Target, the N-terminal region of cytochrome c oxidase assembly protein PET191 from Cyclophyllidea: MFDSKYRGICEDQKVELLLCLLKSDCCQKLRKIPRDCLKEENFPRECTIARHNFDRCRAEIVSTPCTLFP

Starting antibody Fv, with heavy (HC) and light (LC) chains each numbered sequentially: VH: EVQLQQSGPELVKPGASVKISCKTSGYTFTRNLIYWVKQSLGKSLEWIGGNIIAIDITTYKQFFKGKATLTVDKSSSTAYMELRSLTSEDSAVYYCARSHILLLFDFNFWGQGTSVTVSS VL: DIVMTQSQKFMSTSVGDRVSVTCKSSQNISNYVAWYQQKPGQSPKALIYSASKRFSGVPDHFTGSGSGTDFTLTISNVQSADLAEYFCQQYSQLVSTFGGGTKLEIK

Predicted structure:
Amino acid sequence: MFDSKYRGICEDQKVELLLCLLKSDCCQKLRKIPRDCLKEENFPRECTIARHNFDRCRAEIVSTPCTLFP
Amino acid sequence: EVQLQQSGPELVKPGASVKISCKTSGYTFTRNLIYWVKQSLGKSLEWIGGNIIAIDITTYKQFFKGKATLTVDKSSSTAYMELRSLTSEDSAVYYCARSHILLLFDFNFWGQGTSVTVSS
Amino acid sequence: DIVMTQSQKFMSTSVGDRVSVTCKSSQNISNYVAWYQQKPGQSPKALIYSASKRFSGVPDHFTGSGSGTDFTLTISNVQSADLAEYFCQQYSQLVSTFGGGTKLEIK
Repeated sequence: MFDSKYRGICEDQKVELLLCLLKSDCCQKLRKIPRDCLKEENFPRECTIARHNFDRCRAEIVSTPCTLFP
Repeated sequence: EVQLQQSGPELVKPGASVKISCKTSGYTFTRNLIYWVKQSLGKSLEWIGGNIIAIDITTYKQFFKGKATLTVDKSSSTAYMELRSLTSEDSAVYYCARSHILLLFDFNFWGQGTSVTVSS
Repeated sequence: DIVMTQSQKFMSTSVGDRVSVTCKSSQNISNYVAWYQQKPGQSPKALIYSASKRFSGVPDHFTGSGSGTDFTLTISNVQSADLAEYFCQQYSQLVSTFGGGTKLEIK
């Protein structure tokens, strides 16, 4: 679904985090999906900055929570 | 409006190669995931592999490694699948399908299919 | 790879009936299941994701259920337009797989 509720709300931060997860060993070698790679036990350390940037953007949104997955 | 337009039907001889195109429109190409799916006559859908376009990564199902090569041309917003060393078992309809990176695994946009017939 | 099994290859039903298409995975895949409808001569169309959530524009007489290894697509009040083949798909891993399909025939 590419409807308007997924556009513009922390979109750049979401994309950067998802791309970081997708290129990490969690997705590429262990063949996990990004949702599983967000779990603490699976999280790629190289994606920490991207996660922080997404978490910061989400914390600044007052009215509508930003979600990583629909 | 999102559209995926695949190249036309192919009739090829055993041992040859074929390259199928999948031209996309309606979204920024680099934010797409493109998957390819095989459907033999009267049979199930088989996931072949996919391109994560923004980071130039390709993932293959093990069975299709060595059979299929998935590439993209960003300047023309087109994904390609090349099938090599064709046999009659490769005769099928091949689909491309796409998802926006933000919608992960939401493959609600499919090409019209490309028929490949391998004849002796 | 994870095997998705749809044990019923064909199902016959009548308009107005309730039918359930089943799918079983070879291992626990939580709720990472999608369902697709393919009408004769057409490309597949996505119906359900996350085992039970409908894609936008999908009629509410399509209901998905299940978790773990056993999944069901239920079609209530079957209509003639529901003549199609139905496939389950697992996406619990980056490499995805489909079930063998179930053809729904309308009497």

All structures and binding effects here are predictions from computer-modelled interfaces, not measurements.

## Mutant 1: LC K53T

LC K53, in CDR-L2, only grazes target P70. Per the model, LC K53T moves binding neither up nor down from the baseline, the best design so far. The threonine finds no steady partner, and some HC contacts with target F2 and Y6 fade. The lysine probably contributes little, and the starting design stays.

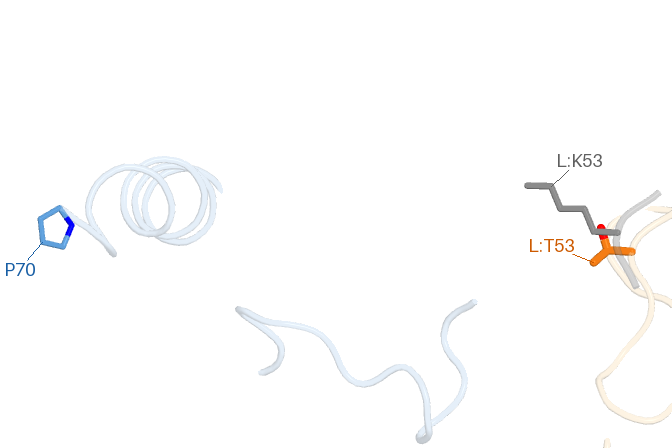
LC K53T near target P70, with the old side chain gray, the new one orange and target residues blue. Here and below, any dashes link polar atoms that lie close in one sampled model; the text goes by what most predictions agree on, which may be fewer bonds.

## Mutant 2: HC I101L and HC L102V

In CDR-H3, HC I101 rests against target V15, L19 and L22, and HC L102 against target E11, K14 and V15. The double mutant is predicted to engage the target about as tightly as the baseline, and is not kept. The new leucine reaches only target L19, the valine only E11. This helical face seems to tolerate some reshuffling of aliphatic side chains.

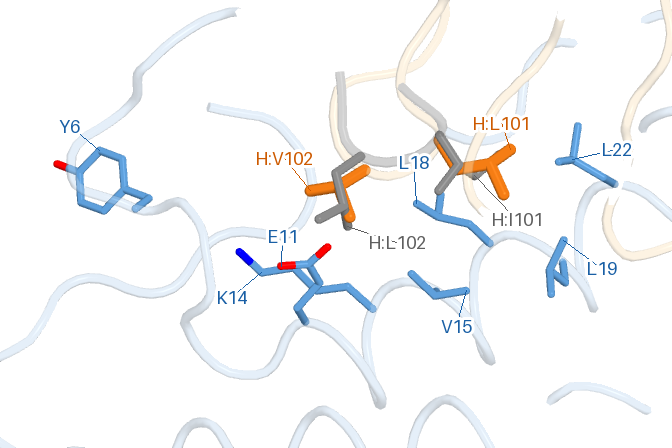
HC I101L and HC L102V with target E11, K14, V15, L18, L19 and L22.

## Mutant 3: HC D106N and LC L94P

HC D106, in CDR-H3, has no steady target contact. LC L94, in CDR-L3, lies against target C27 and R31 and forms a backbone-to-backbone hydrogen bond with R31. These mutations leave the predicted interaction essentially alone, and the baseline stands. The asparagine also makes no contact. Proline, which has no backbone NH, still touches target R31 but loses the hydrogen bond and C27, at surprisingly little apparent cost.

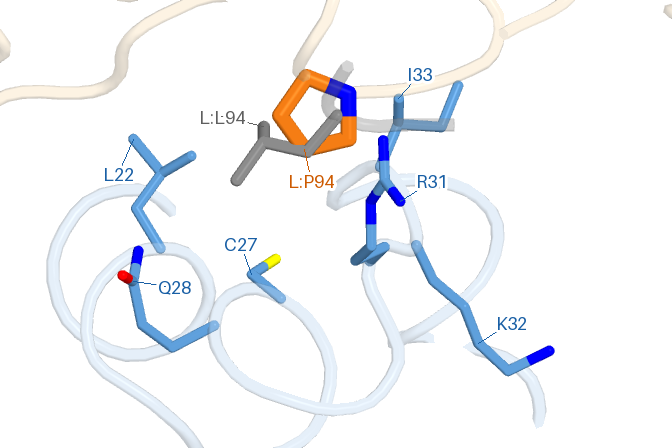
LC L94P with target C27, R31 and nearby residues.

## Mutant 4: HC Y27Q and LC S56D

HC Y27, in CDR-H1, leans on target F2 and R7 and hydrogen-bonds to R7. LC S56, in CDR-L2, has no regular partner. After both mutations, the modelled binder holds on about as tightly as the baseline, which is retained. The glutamine gives up the tyrosine's contacts, and the aspartate merely brushes target M1. The target's N-terminus therefore looks dispensable.

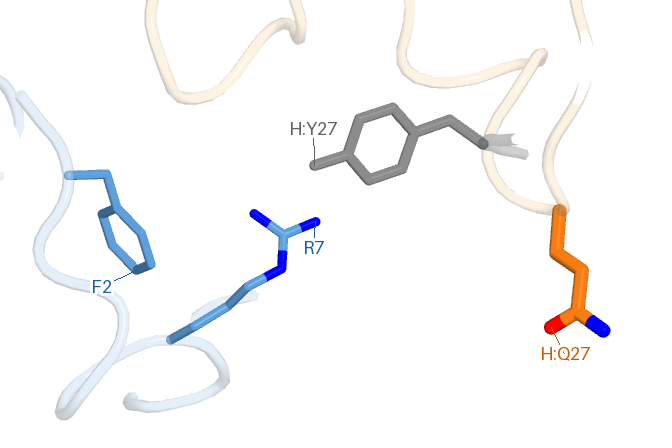
HC Y27Q with target F2 and R7.

## Mutant 5: HC I101M and LC Y49M

HC I101 covers target V15, L19 and L22, while framework residue LC Y49 skims target P70. According to the structural model, the two methionines leave binding unaffected, and neither is kept. The pose shifts, however. HC M101 has no steady contact, LC M49 still skims target P70, HC L102 moves to target P34, and HC L104 picks up target K14. The rearrangement may compensate for the lost packing.

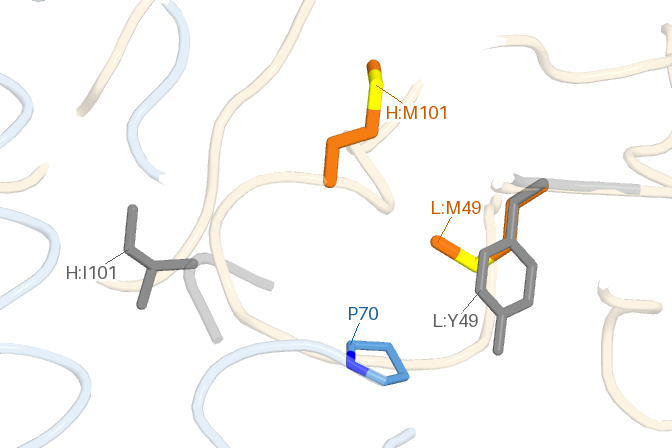
HC I101M and LC Y49M with target P70, the old binder laid onto the new pose.

## Mutant 6: HC I57T and LC V95R

HC I57, in CDR-H2, sits against target K23 and Q28, and LC V95, in CDR-L3, lightly touches target R31. With both mutations, binding drops, per the model, so they are discarded. The complex cannot be placed reliably enough to read new contacts. Threonine offers less nonpolar surface, and an arginine near target R31 could be repelled, but both explanations are guesses.

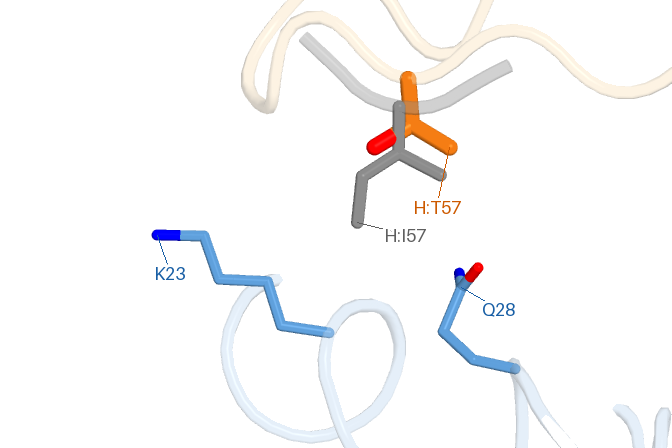
HC I57T with target K23 and Q28.

## Mutant 7: HC L102T

HC L102 contacts target E11, K14 and V15. Predicted binding after HC L102T neither rises nor falls appreciably, and the baseline is unchanged. The threonine settles against target K14 and L18 instead. With both a methyl and a hydroxyl, it plausibly suits this border between charged and nonpolar residues as well as leucine does.

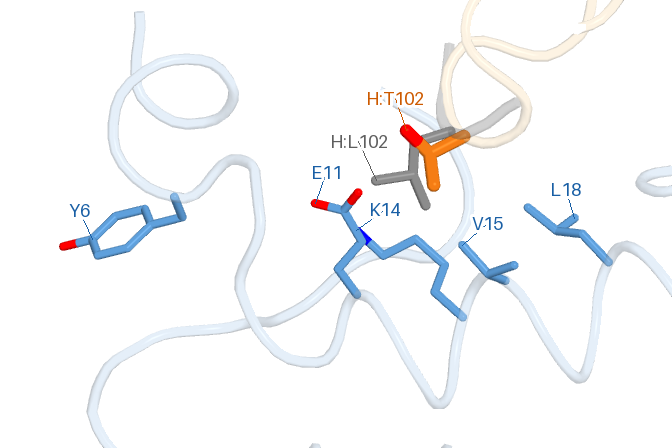
HC L102T with target E11, K14, V15 and L18.

## Mutant 8: HC I101L and LC Q93S

HC I101 lies across target V15, L19 and L22, and LC Q93, in CDR-L3, brushes target R31 and I33. The binder bearing both mutations is expected to engage the target as tightly as the baseline, and is set aside. The leucine now meets target L18 and L19, while the serine keeps the same glancing contacts. Again, leucine seems an adequate substitute on this hydrophobic patch.

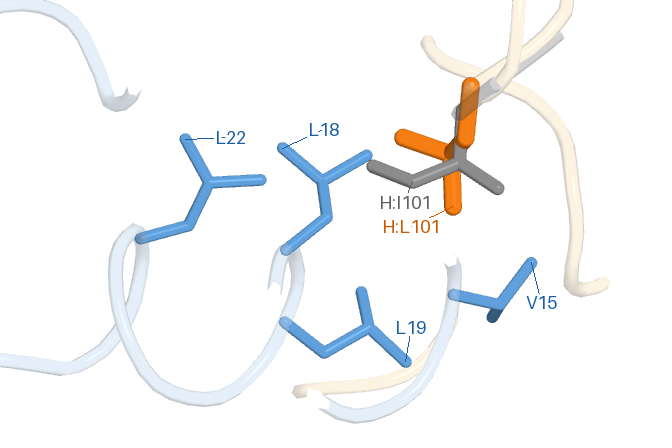
HC I101L with target V15, L18, L19 and L22.

## Mutant 9: HC L102V and LC Y49W

HC L102 touches target E11, K14 and V15, and LC Y49 just reaches target P70. This pair makes no real difference to the predicted interaction and is not adopted. The valine takes up target K14 and L18, as the similarly shaped threonine did. The tryptophan finds no steady contact, so its extra bulk apparently goes unused.

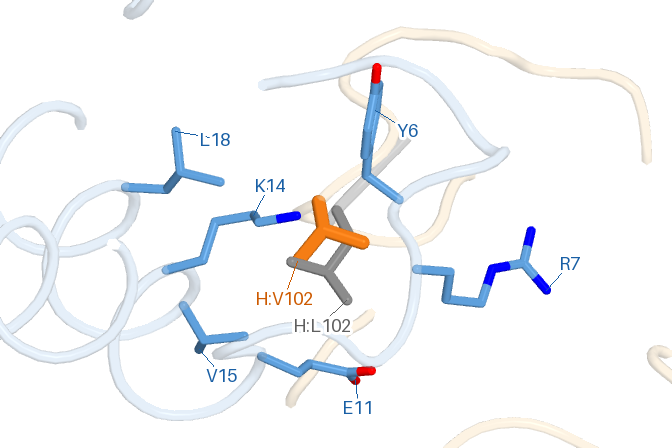
HC L102V with target E11, K14, V15 and L18.

## Mutant 10: HC L102T and LC L94M

HC L102 sits on target E11, K14 and V15. LC L94 meets target C27 and R31, with its backbone hydrogen bond to R31. After these mutations, the binder is predicted to hold on more tightly than the baseline, and both are carried forward.

The threonine again contacts target K14 and L18. The methionine keeps the leucine's interactions and adds target L22, K32 and I33. Because HC L102T alone was neutral, LC L94M is the likely source of the gain. Its long, flexible side chain seems to fit between the target's helix and the loop at R31 to I33.

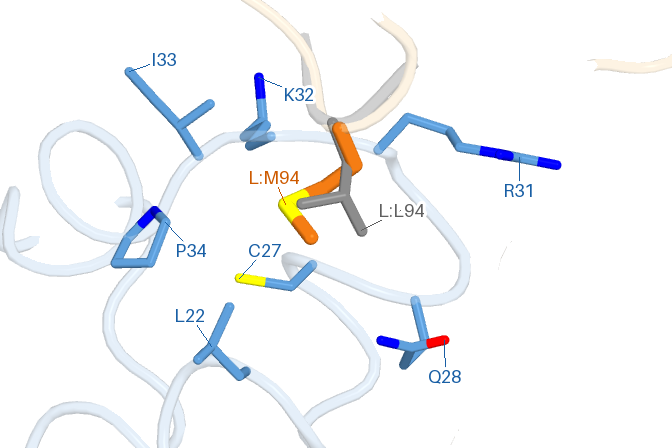
LC L94M with target L22, C27, R31, K32 and I33.

## Mutant 11: HC T59W

HC T59, in CDR-H2, makes only faint contact with target Q28 and R31. According to the structural model, HC T59W increases binding, and it joins the baseline. Yet the tryptophan does no more than graze target Q28, so direct contacts do not explain the gain.

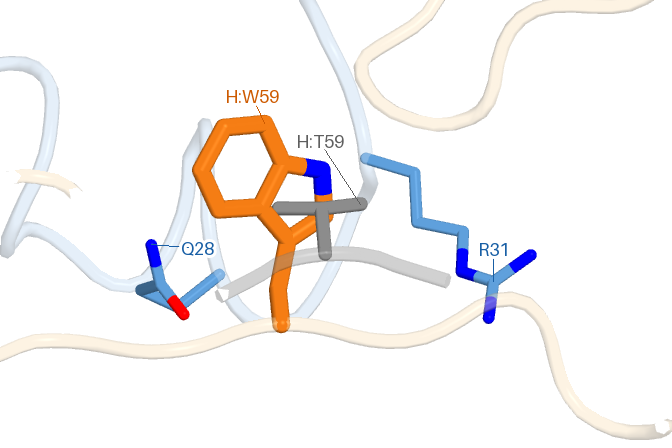
HC T59W with target Q28 and R31.

## Mutant 12: HC T58A and LC Y32D

HC T58, in CDR-H2, has no steady partner, and LC Y32, in CDR-L1, rests on target I33 and R35. With the pair in place, binding rises, per the model, and this mutant becomes the baseline.

The aspartate trades the ring's packing for a salt bridge with target R35, while the alanine brushes target Q28. Elsewhere, HC I101 gains target L18 and HC I55 loses target L19. Charge pairing is an appealing explanation, but neither mutation is tested alone.

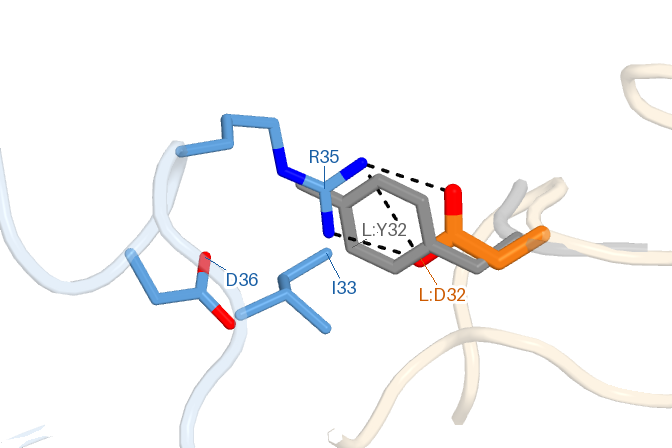
LC Y32D with target I33, R35 and D36.

## Mutant 13: HC I52Y and HC H100N

HC I52, in CDR-H2, contacts target L22, and HC H100, in CDR-H3, hydrogen-bonds to target E11. Per the model, binding after these mutations moves sharply downward, and they are rejected.

The tyrosine reaches target L19 as well as L22, but HC A54 loses target L19 and HC I101 loses target V15 and L19. The asparagine fails to keep the hydrogen bond. Crowding by the ring, the missing polar contact, or both could be responsible.

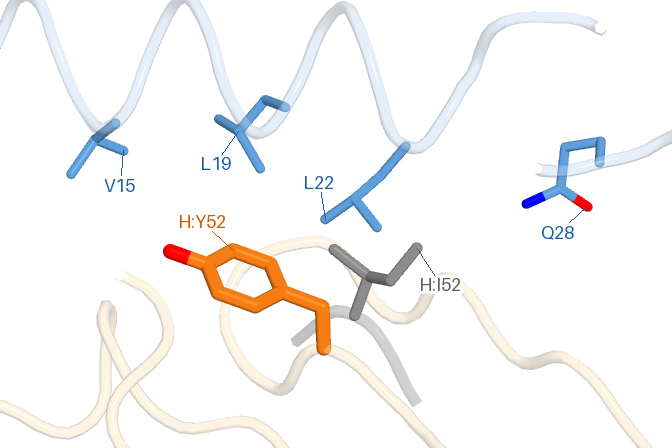
HC I52Y with target V15, L19 and L22.

## Mutant 14: HC W59T and HC I101V

HC W59 grazes target Q28, and HC I101 now spans target V15, L18, L19 and L22. The binder bearing both mutations is predicted to engage the target less tightly than the baseline, and is dropped.

The threonine still grazes target Q28, but the shorter valine retains only target V15. The salt bridge from HC R31 to target E11 also disappears, as does the contact of HC F105 with target I33. Poorer coverage of the helix may matter, though the reversion at HC 59 could equally be the cause.

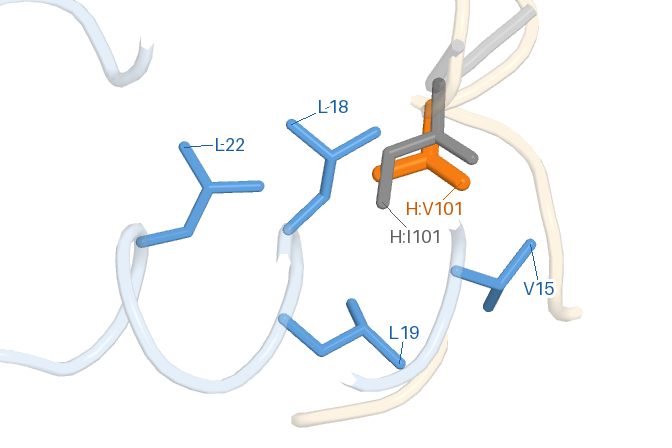
HC I101V with target V15, L18, L19 and L22.

## Mutant 15: HC W59T

Here only HC W59, at the edge of target Q28, is changed. The reversion weakens the predicted interaction, so the tryptophan stays. Threonine again makes faint contact with target Q28 and R31. This supports the value of tryptophan without explaining it, and means the previous loss cannot be pinned on HC I101V.

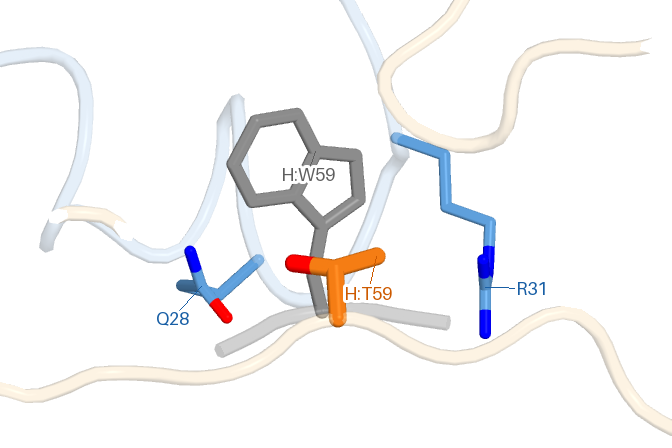
HC W59T with target Q28 and R31.

## Mutant 16: HC F109I and LC M94W

HC F109, in CDR-H3, has no steady target contact in this baseline. LC M94 nestles among target L22, C27, R31 and I33, with the backbone hydrogen bond to R31. After both mutations, the modelled binder holds on far more loosely than the baseline, which is retained.

The isoleucine makes no contact. The tryptophan extends to target K32 and P34 and hydrogen-bonds to the backbone of R31 and K32. Despite some other new contacts, HC R31 loses its salt bridge to target E11, HC I57 loses target K23, and HC I101 loses target V15. The rigid ring may pry the HC out of position, although an indirect effect of HC F109I remains possible.

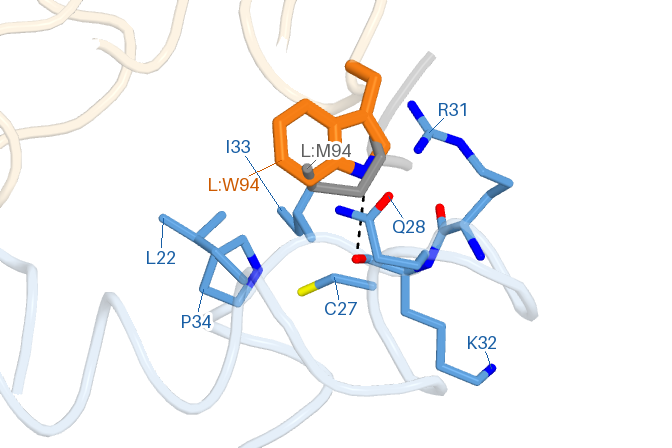
LC M94W with target L22, C27, R31, K32, I33 and P34.

## Mutant 17: LC K53T

In the current baseline, LC K53 has no steady target contact. According to the structural model, LC K53T leaves binding unaffected, and it is not kept. The threonine makes no contact either, consistent with a position outside the working interface.

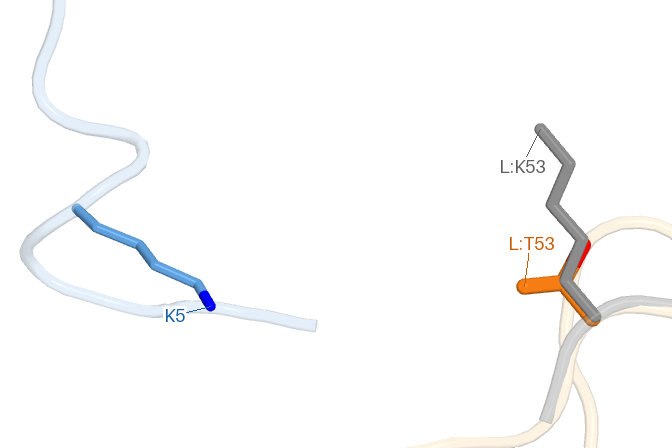
LC K53T with target K5.

## The best design and what the target favors

The best design is mutant 12, carrying HC T58A, T59W and L102T with LC Y32D and L94M. It is predicted to bind far better than the starting design, with a moderately confident interface.

Its sequence: VH: EVQLQQSGPELVKPGASVKISCKTSGYTFTRNLIYWVKQSLGKSLEWIGGNIIAIDIAWYKQFFKGKATLTVDKSSSTAYMELRSLTSEDSAVYYCARSHITLLFDFNFWGQGTSVTVSS VL: DIVMTQSQKFMSTSVGDRVSVTCKSSQNISNDVAWYQQKPGQSPKALIYSASKRFSGVPDHFTGSGSGTDFTLTISNVQSADLAEYFCQQYSQMVSTFGGGTKLEIK

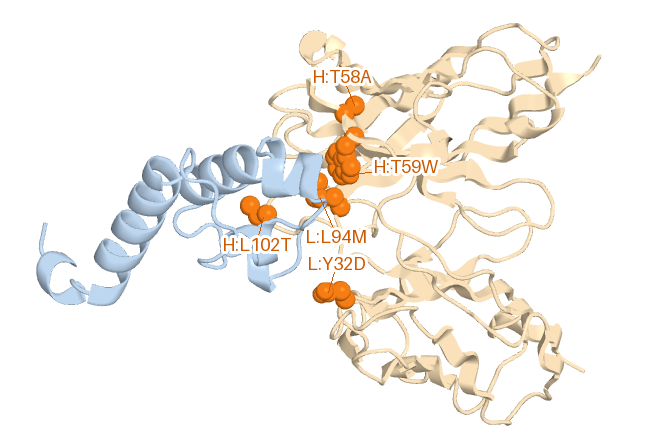
The whole final complex, with the target pale blue, the binder pale orange and side chains that differ from the start as orange spheres.

The predictions favor aliphatic coverage of the target's helical patch at V15, L18, L19 and L22, supplied by HC I101, I52, A54 and L104. HC I55 and I57 extend it to target K23, while HC 102 accepts leucine, valine or threonine. At the neighboring target loop, flexible methionine is preferred at LC 94, with HC F105 against target I33. Tryptophan is favored over threonine at HC 59, for reasons the contacts do not reveal.

Around this core, the favored design pairs polar groups: HC R31 with target E11 and D12, HC H100 with target E11, and LC D32 with target R35. Contacts with the target's termini appear to matter little.

The predictions caution against bulky aromatics at HC 52 and LC 94, losing the HC H100 hydrogen bond, and combining threonine at HC 57 with arginine at LC 95, though each warning comes from a double mutant. Extra contacts at one position seem a poor bargain when they come with lost packing on the target helix.